# Nanobody variants against a Paenibacillus NIPSNAP protein

The target is a NIPSNAP domain-containing protein from Paenibacillus, or possibly one domain of it. The site consists mainly of one face of a helix and the loop leading into it.

Target sequence: MCIVFVEYRIDASYRLPYLEWSQRLRDDFPQVELYEGTDQPGLFVELWSGLSDEQYRFMRAVRTRKDEYAAEPGAWDGIDPERWASLGQWVPGGCAKIHIWQFQKVK

Starting nanobody: QLQLVESGGGLVQAGGSLRLSCTASGSIYTMAWFRQGPGKEREFVAVINWKDGKTRYVDSVKGRFTISRDNAKNTLYLQMNSLKSEDTAVYYCAAYSPSDPDTYLYWGKGTRVTVSS

Here is the predicted structure of the unmutated complex.
Amino acid sequence: MCIVFVEYRIDASYRLPYLEWSQRLRDDFPQVELYEGTDQPGLFVELWSGLSDEQYRFMRAVRTRKDEYAAEPGAWDGIDPERWASLGQWVPGGCAKIHIWQFQKVK
Amino acid sequence: QLQLVESGGGLVQAGGSLRLSCTASGSIYTMAWFRQGPGKEREFVAVINWKDGKTRYVDSVKGRFTISRDNAKNTLYLQMNSLKSEDTAVYYCAAYSPSDPDTYLYWGKGTRVTVSS
Repeated sequence: MCIVFVEYRIDASYRLPYLEWSQRLRDDFPQVELYEGTDQPGLFVELWSGLSDEQYRFMRAVRTRKDEYAAEPGAWDGIDPERWASLGQWVPGGCAKIHIWQFQKVK
Repeated sequence: QLQLVESGGGLVQAGGSLRLSCTASGSIYTMAWFRQGPGKEREFVAVINWKDGKTRYVDSVKGRFTISRDNAKNTLYLQMNSLKSEDTAVYYCAAYSPSDPDTYLYWGKGTRVTVSS
């Protein structure tokens, strides 16, 4: 069983559009839970469960702009590519500061 | 409950201008404009912090759109210049209010903008 962990900071001036975006994300993807740092306002963590390896590779490629890994259109049906791109505008340092890791359960 | 009422939408030719308004019935911390074009997801357009007036814009409207406020009238504005067909959308006013202990985003019903070629 694997989880996918996504971490980024949101510029305070963009908090309102980020909250709107994040609510739509949670409405569309029951696999994600969203957290904000209790001691670090503006630091957010997405915790994804139940993603396939294809979905993980797609998300990582699209959200970090690694074209070499995002070769498959339709790997995650119905997702407008611009949905993921909006987040980079709100993250100081852009997509390079969106950190994505996959973790497996320790047996 | 915070209520938001938009106005100012309509039909305009490409290159033209429109000014949208949104009047709020309560205390505001931040207000924003969003839009939803045909067959697209809702997207952020511009945001203004109500006290200090700091603004941010989505890249596609920078230099063409100006968000502003009138604190005395509790009213948000969006001045839209050099309009393009891609700006055709329903425009929504949104607000965040710190006076609500279970703070949530508040939405207007939207105003339609159609840009014809």

Numbering is sequential along each chain and follows no antibody scheme. The target's loop carries Asp11, Ser13 and Tyr14, and its helix presents nonpolar Leu16, Pro17 and Leu19 among charged Arg15, Glu20 and Arg24.

All structures and outcomes here are computed, with no experiment behind them. Each trial makes replacements in the current lead, the best nanobody up to that point.

## The helix face and its adjoining loop

Q: Should Tyr96Thr be considered a downgrade from the starting design?

A: Yes, a large predicted downgrade. Binder Tyr96, early in the third binding loop (CDR3), rests against target Leu16. The variant cannot be placed reliably on the target, perhaps because threonine covers less nonpolar surface in this setting.

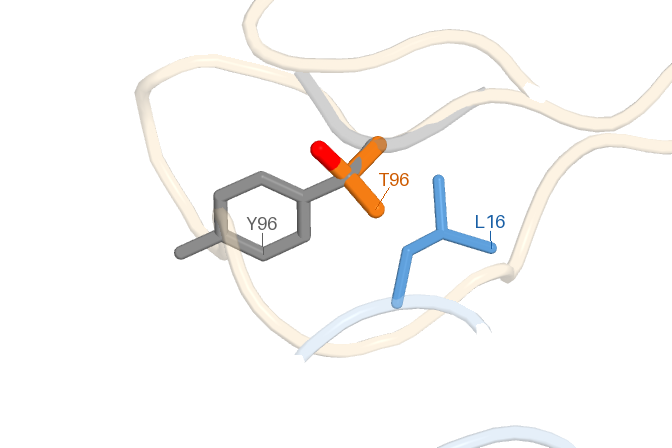
Tyr96Thr laid onto the earlier pose near target Leu16, with the old side chain gray, the new one orange and the target blue. In every panel, a dashed line is a polar contact in that particular model; the text follows the consensus of the predictions, so the two can differ.

Q: Is Ala94Arg with Leu105Glu likely to harm binding?

A: Yes, the predicted harm is severe. Binder Leu105 lies across target Leu16, Leu19 and Glu20, while binder Ala94 grazes Leu16. No dependable complex emerges. Either new charge could be costly beside the leucines, and glutamate might also repel Glu20.

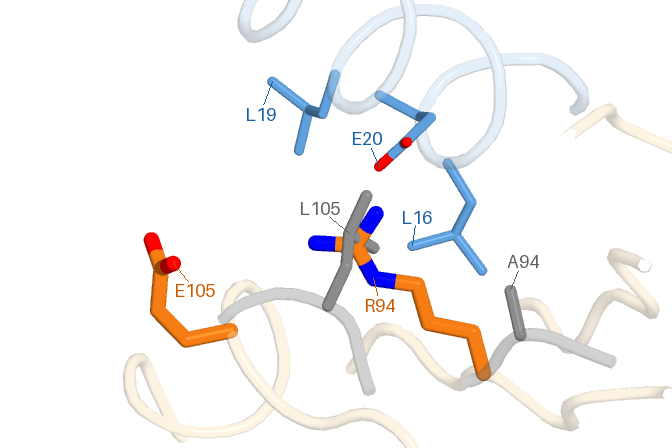
Leu105Glu and Ala94Arg with target Leu16, Leu19 and Glu20.

Q: Would ordering Arg56His with Ala95Lys give me a better binder?

A: No, a worse one is predicted. Binder Arg56, just past CDR2, hydrogen-bonds to target Ser13 and presses against Ser13 and Tyr14. Binder Ala95 skims target Leu16. Histidine may lack the reach, or lysine may fit poorly, but the variant's placement is too uncertain to tell.

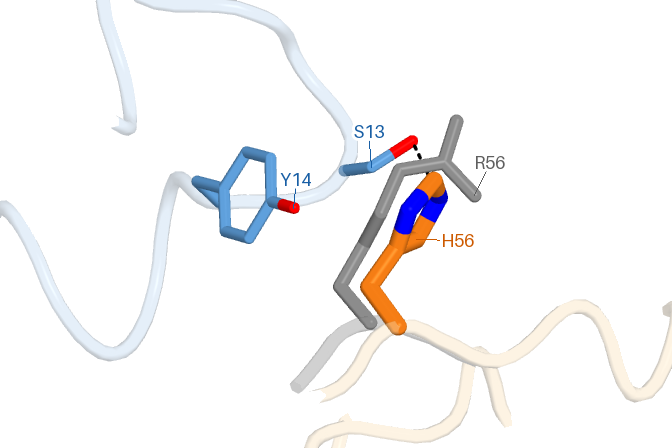
Arg56His with target Ser13 and Tyr14.

Q: Should Thr30Ser with Arg56Tyr count as a downgrade?

A: Yes, a predicted downgrade. Binder Thr30, in CDR1, touches target Leu16, and serine removes its methyl group. Tyrosine puts a rigid ring where flexible arginine meets the target loop. The new contacts are unresolved, and either replacement could be responsible.

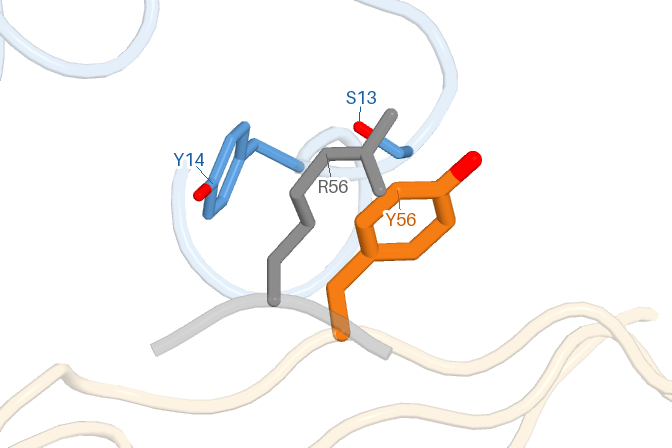
Arg56Tyr with target Ser13 and Tyr14.

Q: Is Arg56Tyr with Asp100Thr likely to be harmful?

A: Yes, it is predicted to be very harmful. Binder Asp100, in CDR3, has no lasting target contact, so suspicion falls on the loss of arginine beside target Ser13. The variant finds no clear placement, however, and an effect on CDR3 shape remains possible.

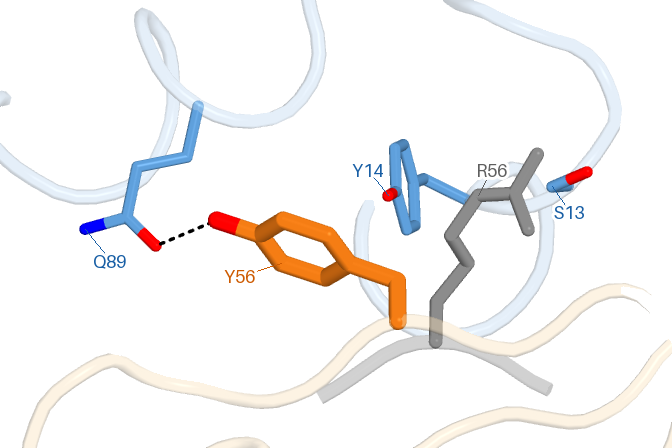
Arg56Tyr with target Ser13, Tyr14 and Gln89.

## Around CDR1 and target Leu16

Q: Would ordering Thr30Ala give me a better binder than I have now?

A: Yes, a better one is predicted, and it becomes the current lead. Threonine sits against target Leu16, whereas alanine only brushes it. Reduced contact does not itself explain the gain. Possibly the smaller side chain, with no hydroxyl to bury, lets its neighbours settle around the leucine.

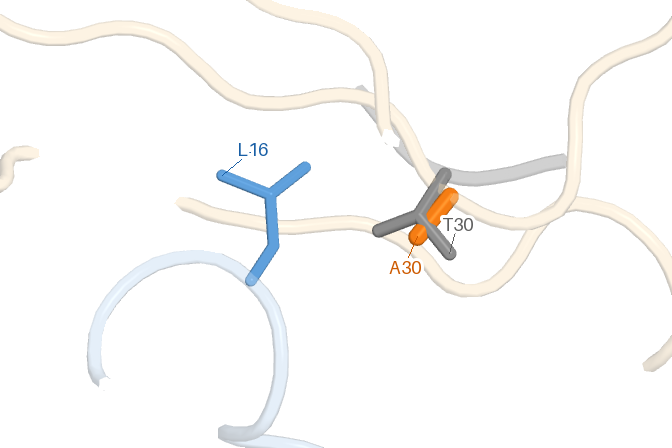
Thr30Ala with target Leu16.

Q: Is Met31Phe with Ala32Val a downgrade from the current lead?

A: Yes, a steep one in the prediction. Binder Ala32 fits against target Leu16, which binder Met31 hardly reaches. Both replacements add bulk and the variant has no trustworthy placement, so crowding is plausible at either position.

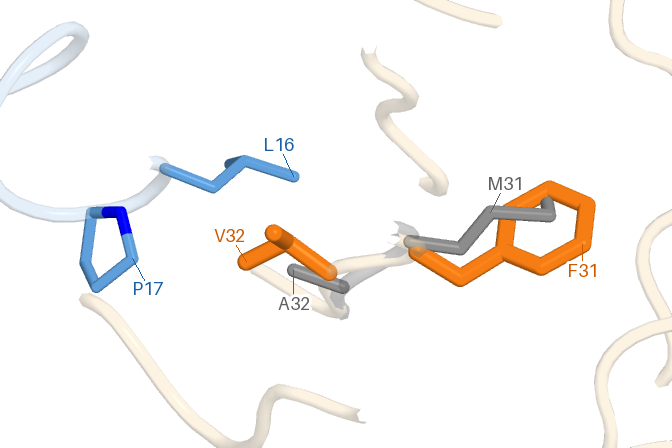
Ala32Val and Met31Phe laid onto the earlier pose, with target Leu16 and Pro17.

## CDR3 on the helix, and the target loop

Q: Is Leu105Phe likely to harm binding?

A: Yes, serious harm is predicted. Leucine fits against target Leu16, Leu19 and Glu20, while phenylalanine yields no convincing complex. Both are nonpolar, which suggests that shape matters and a broad, flat ring fits badly.

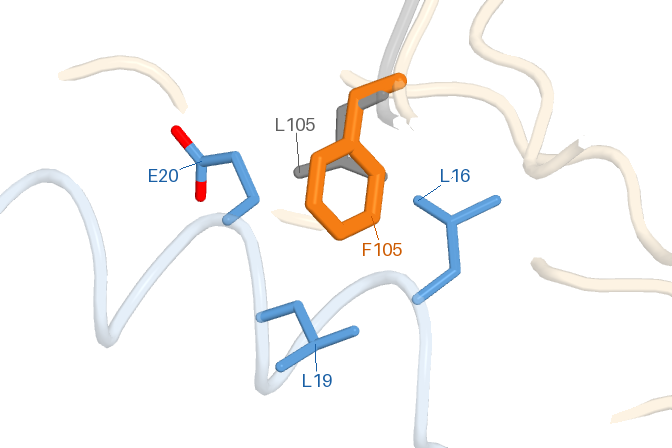
Leu105Phe with target Leu16, Leu19 and Glu20.

Q: Would Tyr96Val with Leu105Lys give me a better binder?

A: No, a far worse one is expected. In the current lead, Tyr96 hydrogen-bonds to target Arg15 and lies against Arg15, Leu16 and Leu19. Valine's side chain cannot make that bond, and lysine brings charge to the same leucines. The variant's position is unresolved, and the two effects cannot be separated.

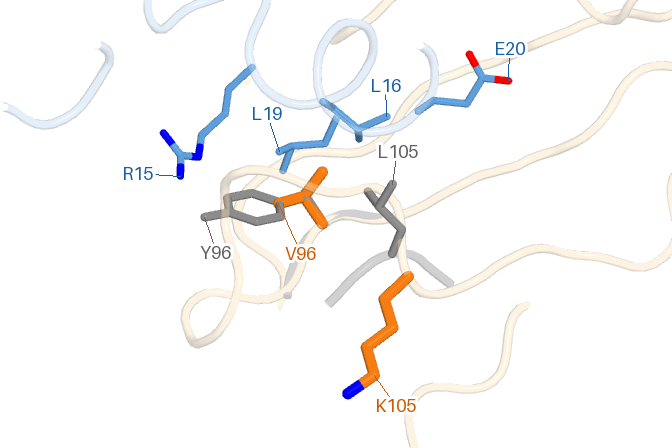
Tyr96Val and Leu105Lys laid onto the earlier pose, with target Arg15, Leu16, Leu19 and Glu20.

Q: Should Arg56Tyr alone be considered a downgrade?

A: Yes, a large computed downgrade. This replacement by itself leaves the nanobody without a reliable placement. Tyrosine can form hydrogen bonds, but apparently cannot reproduce arginine's fit along target Ser13 and Tyr14.

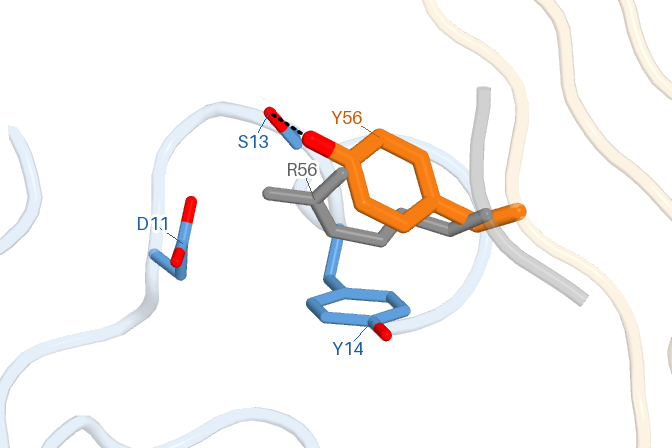
Arg56Tyr with target Asp11, Ser13 and Tyr14.

Q: Is Ala95Tyr likely to be harmful?

A: Yes, it is predicted to be harmful. Alanine and tyrosine both make only glancing contact with target Leu16, so the contacts do not explain the decline.

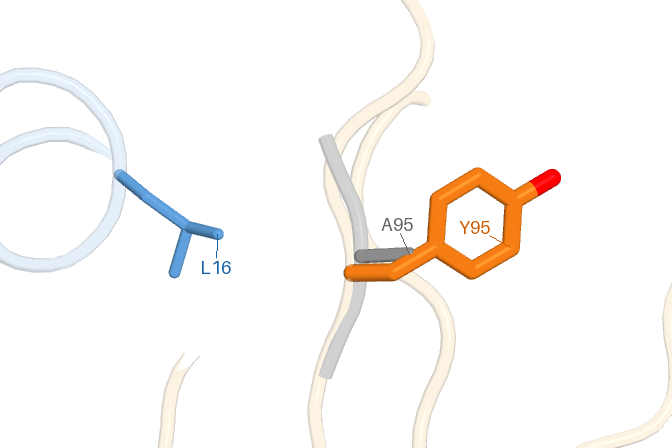
Ala95Tyr with target Leu16.

Q: Would ordering Tyr104Glu with Leu105Ile give me a better binder?

A: Yes, a better one is predicted, and both replacements join Thr30Ala in the current lead. Isoleucine keeps leucine's contacts with target Leu16, Leu19 and Glu20. Glutamate largely gives up tyrosine's contact with target Leu19, and binder Phe34 leaves target Leu16. These changes do not account for the gain, and neither replacement can be credited alone.

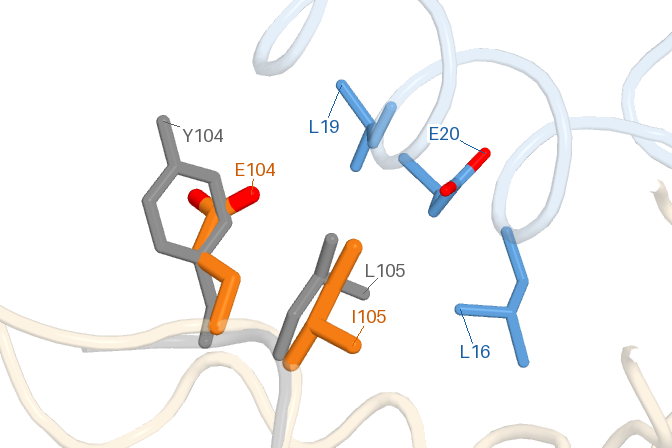
Leu105Ile and Tyr104Glu with target Leu16, Leu19 and Glu20.

Q: Is Ala32Ser with Arg56Phe a downgrade from the current lead?

A: Yes, a major predicted downgrade. In this lead, Arg56 forms a salt bridge with target Asp11 as well as its hydrogen bond to Ser13. Phenylalanine can supply neither, and the nanobody docks differently, with the ring against target Tyr14, Gln89 and Trp90. Binder Ser32 also loses alanine's contact with target Leu16, so both replacements may contribute.

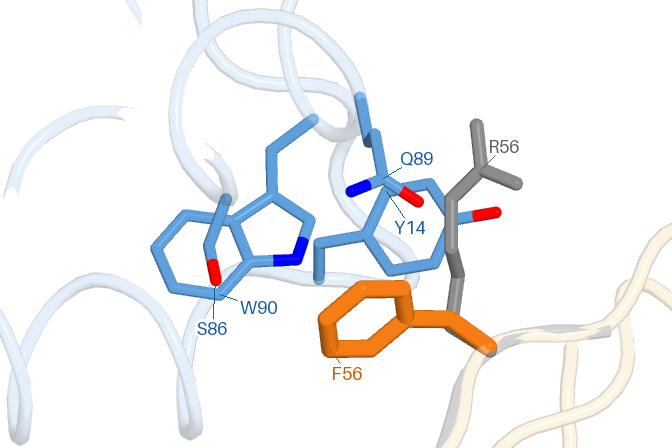
Arg56Phe with target Tyr14, Ser86, Gln89 and Trp90, the old binder laid onto the variant's pose.

Q: Is Arg56Ser likely to harm binding?

A: Yes, the expected harm is large. Serine still touches target Tyr14 but loses the bonds to Asp11 and Ser13. Binder Arg42 and Phe44 also lose their packing against target Glu20 and Tyr14, respectively. Since a small polar residue fails as the rings do, arginine's length and charge probably matter.

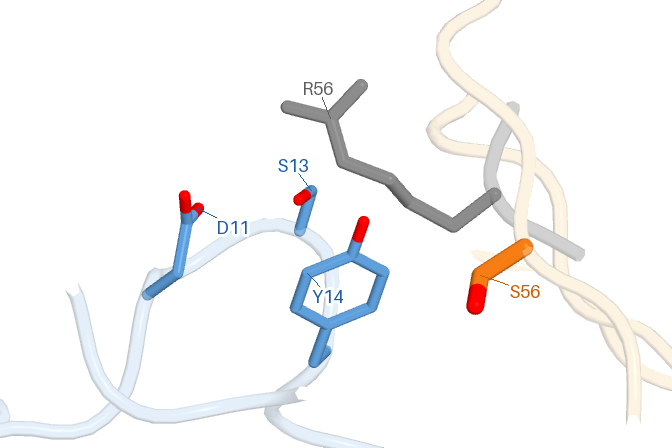
Arg56Ser with target Asp11, Ser13 and Tyr14.

## The first turn of the target helix

Q: Would ordering Tyr96Thr with Asp100Ser give me a better binder?

A: Yes, a better one is predicted, and both replacements enter the current lead. Threonine keeps contact with target Leu16 but gives up tyrosine's hold on Arg15 and Leu19. Binder Asp102 now forms a salt bridge with target Arg15, and binder Phe34 regains target Leu16 as binder Ile105 leaves it. Position 100 has no steady contact before or after.

Tyr96Thr alone fares badly in the starting design, so context matters. Asp100Ser, the replacements already carried forward, or both may let CDR3 rearrange to compensate.

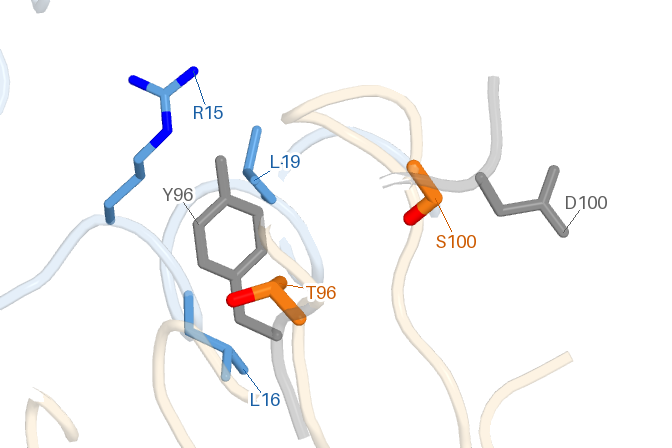
Tyr96Thr and Asp100Ser with target Arg15, Leu16 and Leu19.

Q: Should Ala32Gly with Lys54Ser be considered a downgrade?

A: No, it is essentially a lateral move in the prediction, and the current lead stays. Glycine only grazes target Leu16, and serine drops lysine's contact with target Ser13. Binder Thr96 also leaves Leu16, but binder Val47 and Ile105 reach it, which may offset the losses.

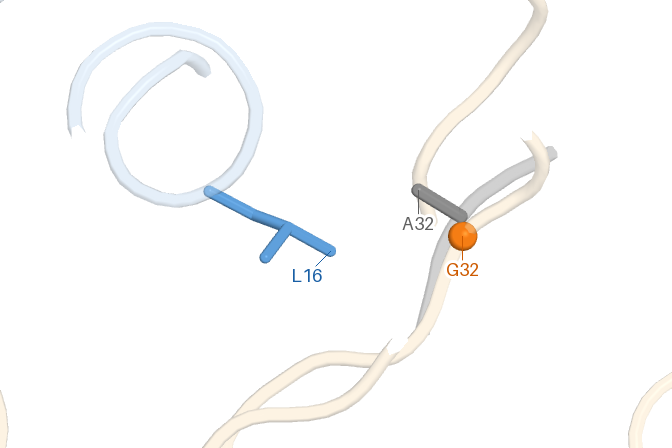
Ala32Gly with target Leu16.

Q: Is Val47Ser with Ala94Trp likely to be harmful?

A: Yes, it is computed to be very harmful. Binder Val47 offers a nonpolar framework surface to target Pro17, and binder Ala94 just reaches target Leu16. No credible complex results. Serine may suit the proline poorly, tryptophan may crowd the helix, or both.

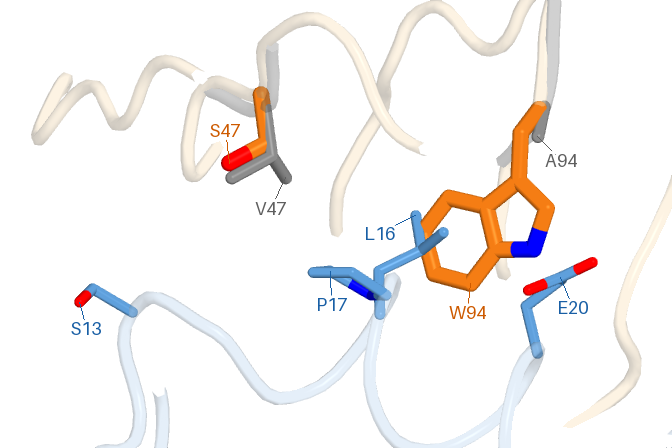
Val47Ser and Ala94Trp laid onto the earlier pose, with target Ser13, Leu16, Pro17 and Glu20.

## The whole interface

The best design of the series carries Thr30Ala, Tyr96Thr, Asp100Ser, Tyr104Glu and Leu105Ile. It is predicted to be far better than the start, with moderate confidence in the modelled interface.

Final nanobody: QLQLVESGGGLVQAGGSLRLSCTASGSIYAMAWFRQGPGKEREFVAVINWKDGKTRYVDSVKGRFTISRDNAKNTLYLQMNSLKSEDTAVYYCAATSPSSPDTEIYWGKGTRVTVSS

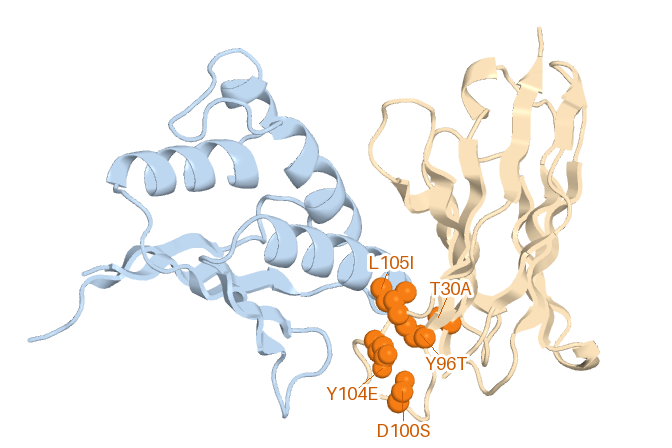
The final complex, with the target pale blue, the binder pale orange and side chains that differ from the start as orange spheres.

The predictions favor a close-fitting, largely nonpolar surface against the helix. Binder Ala32, Phe34 and Thr96 meet target Leu16, while binder Phe34, Phe44 and Val47 cover target Pro17. Binder Thr103, Ile105 and Trp107 continue along target Leu19 and Glu20. Alanine is favored at binder position 30 and leucine or isoleucine at 105, whereas the choice at 96 depends on its surroundings.

Around this patch, the predictions favor polar partners, above all binder Arg56 at the target loop. Binder Arg42 and Asp102 form salt bridges with target Glu20 and Arg15, respectively, although no trial tests them directly.

The predictions argue against replacing binder Arg56 or placing an aromatic ring at 95 or 105. With less certainty, because the evidence comes from paired replacements, they also disfavor charge at 105, added bulk at 31, 32 or 94, and a small polar residue at 47.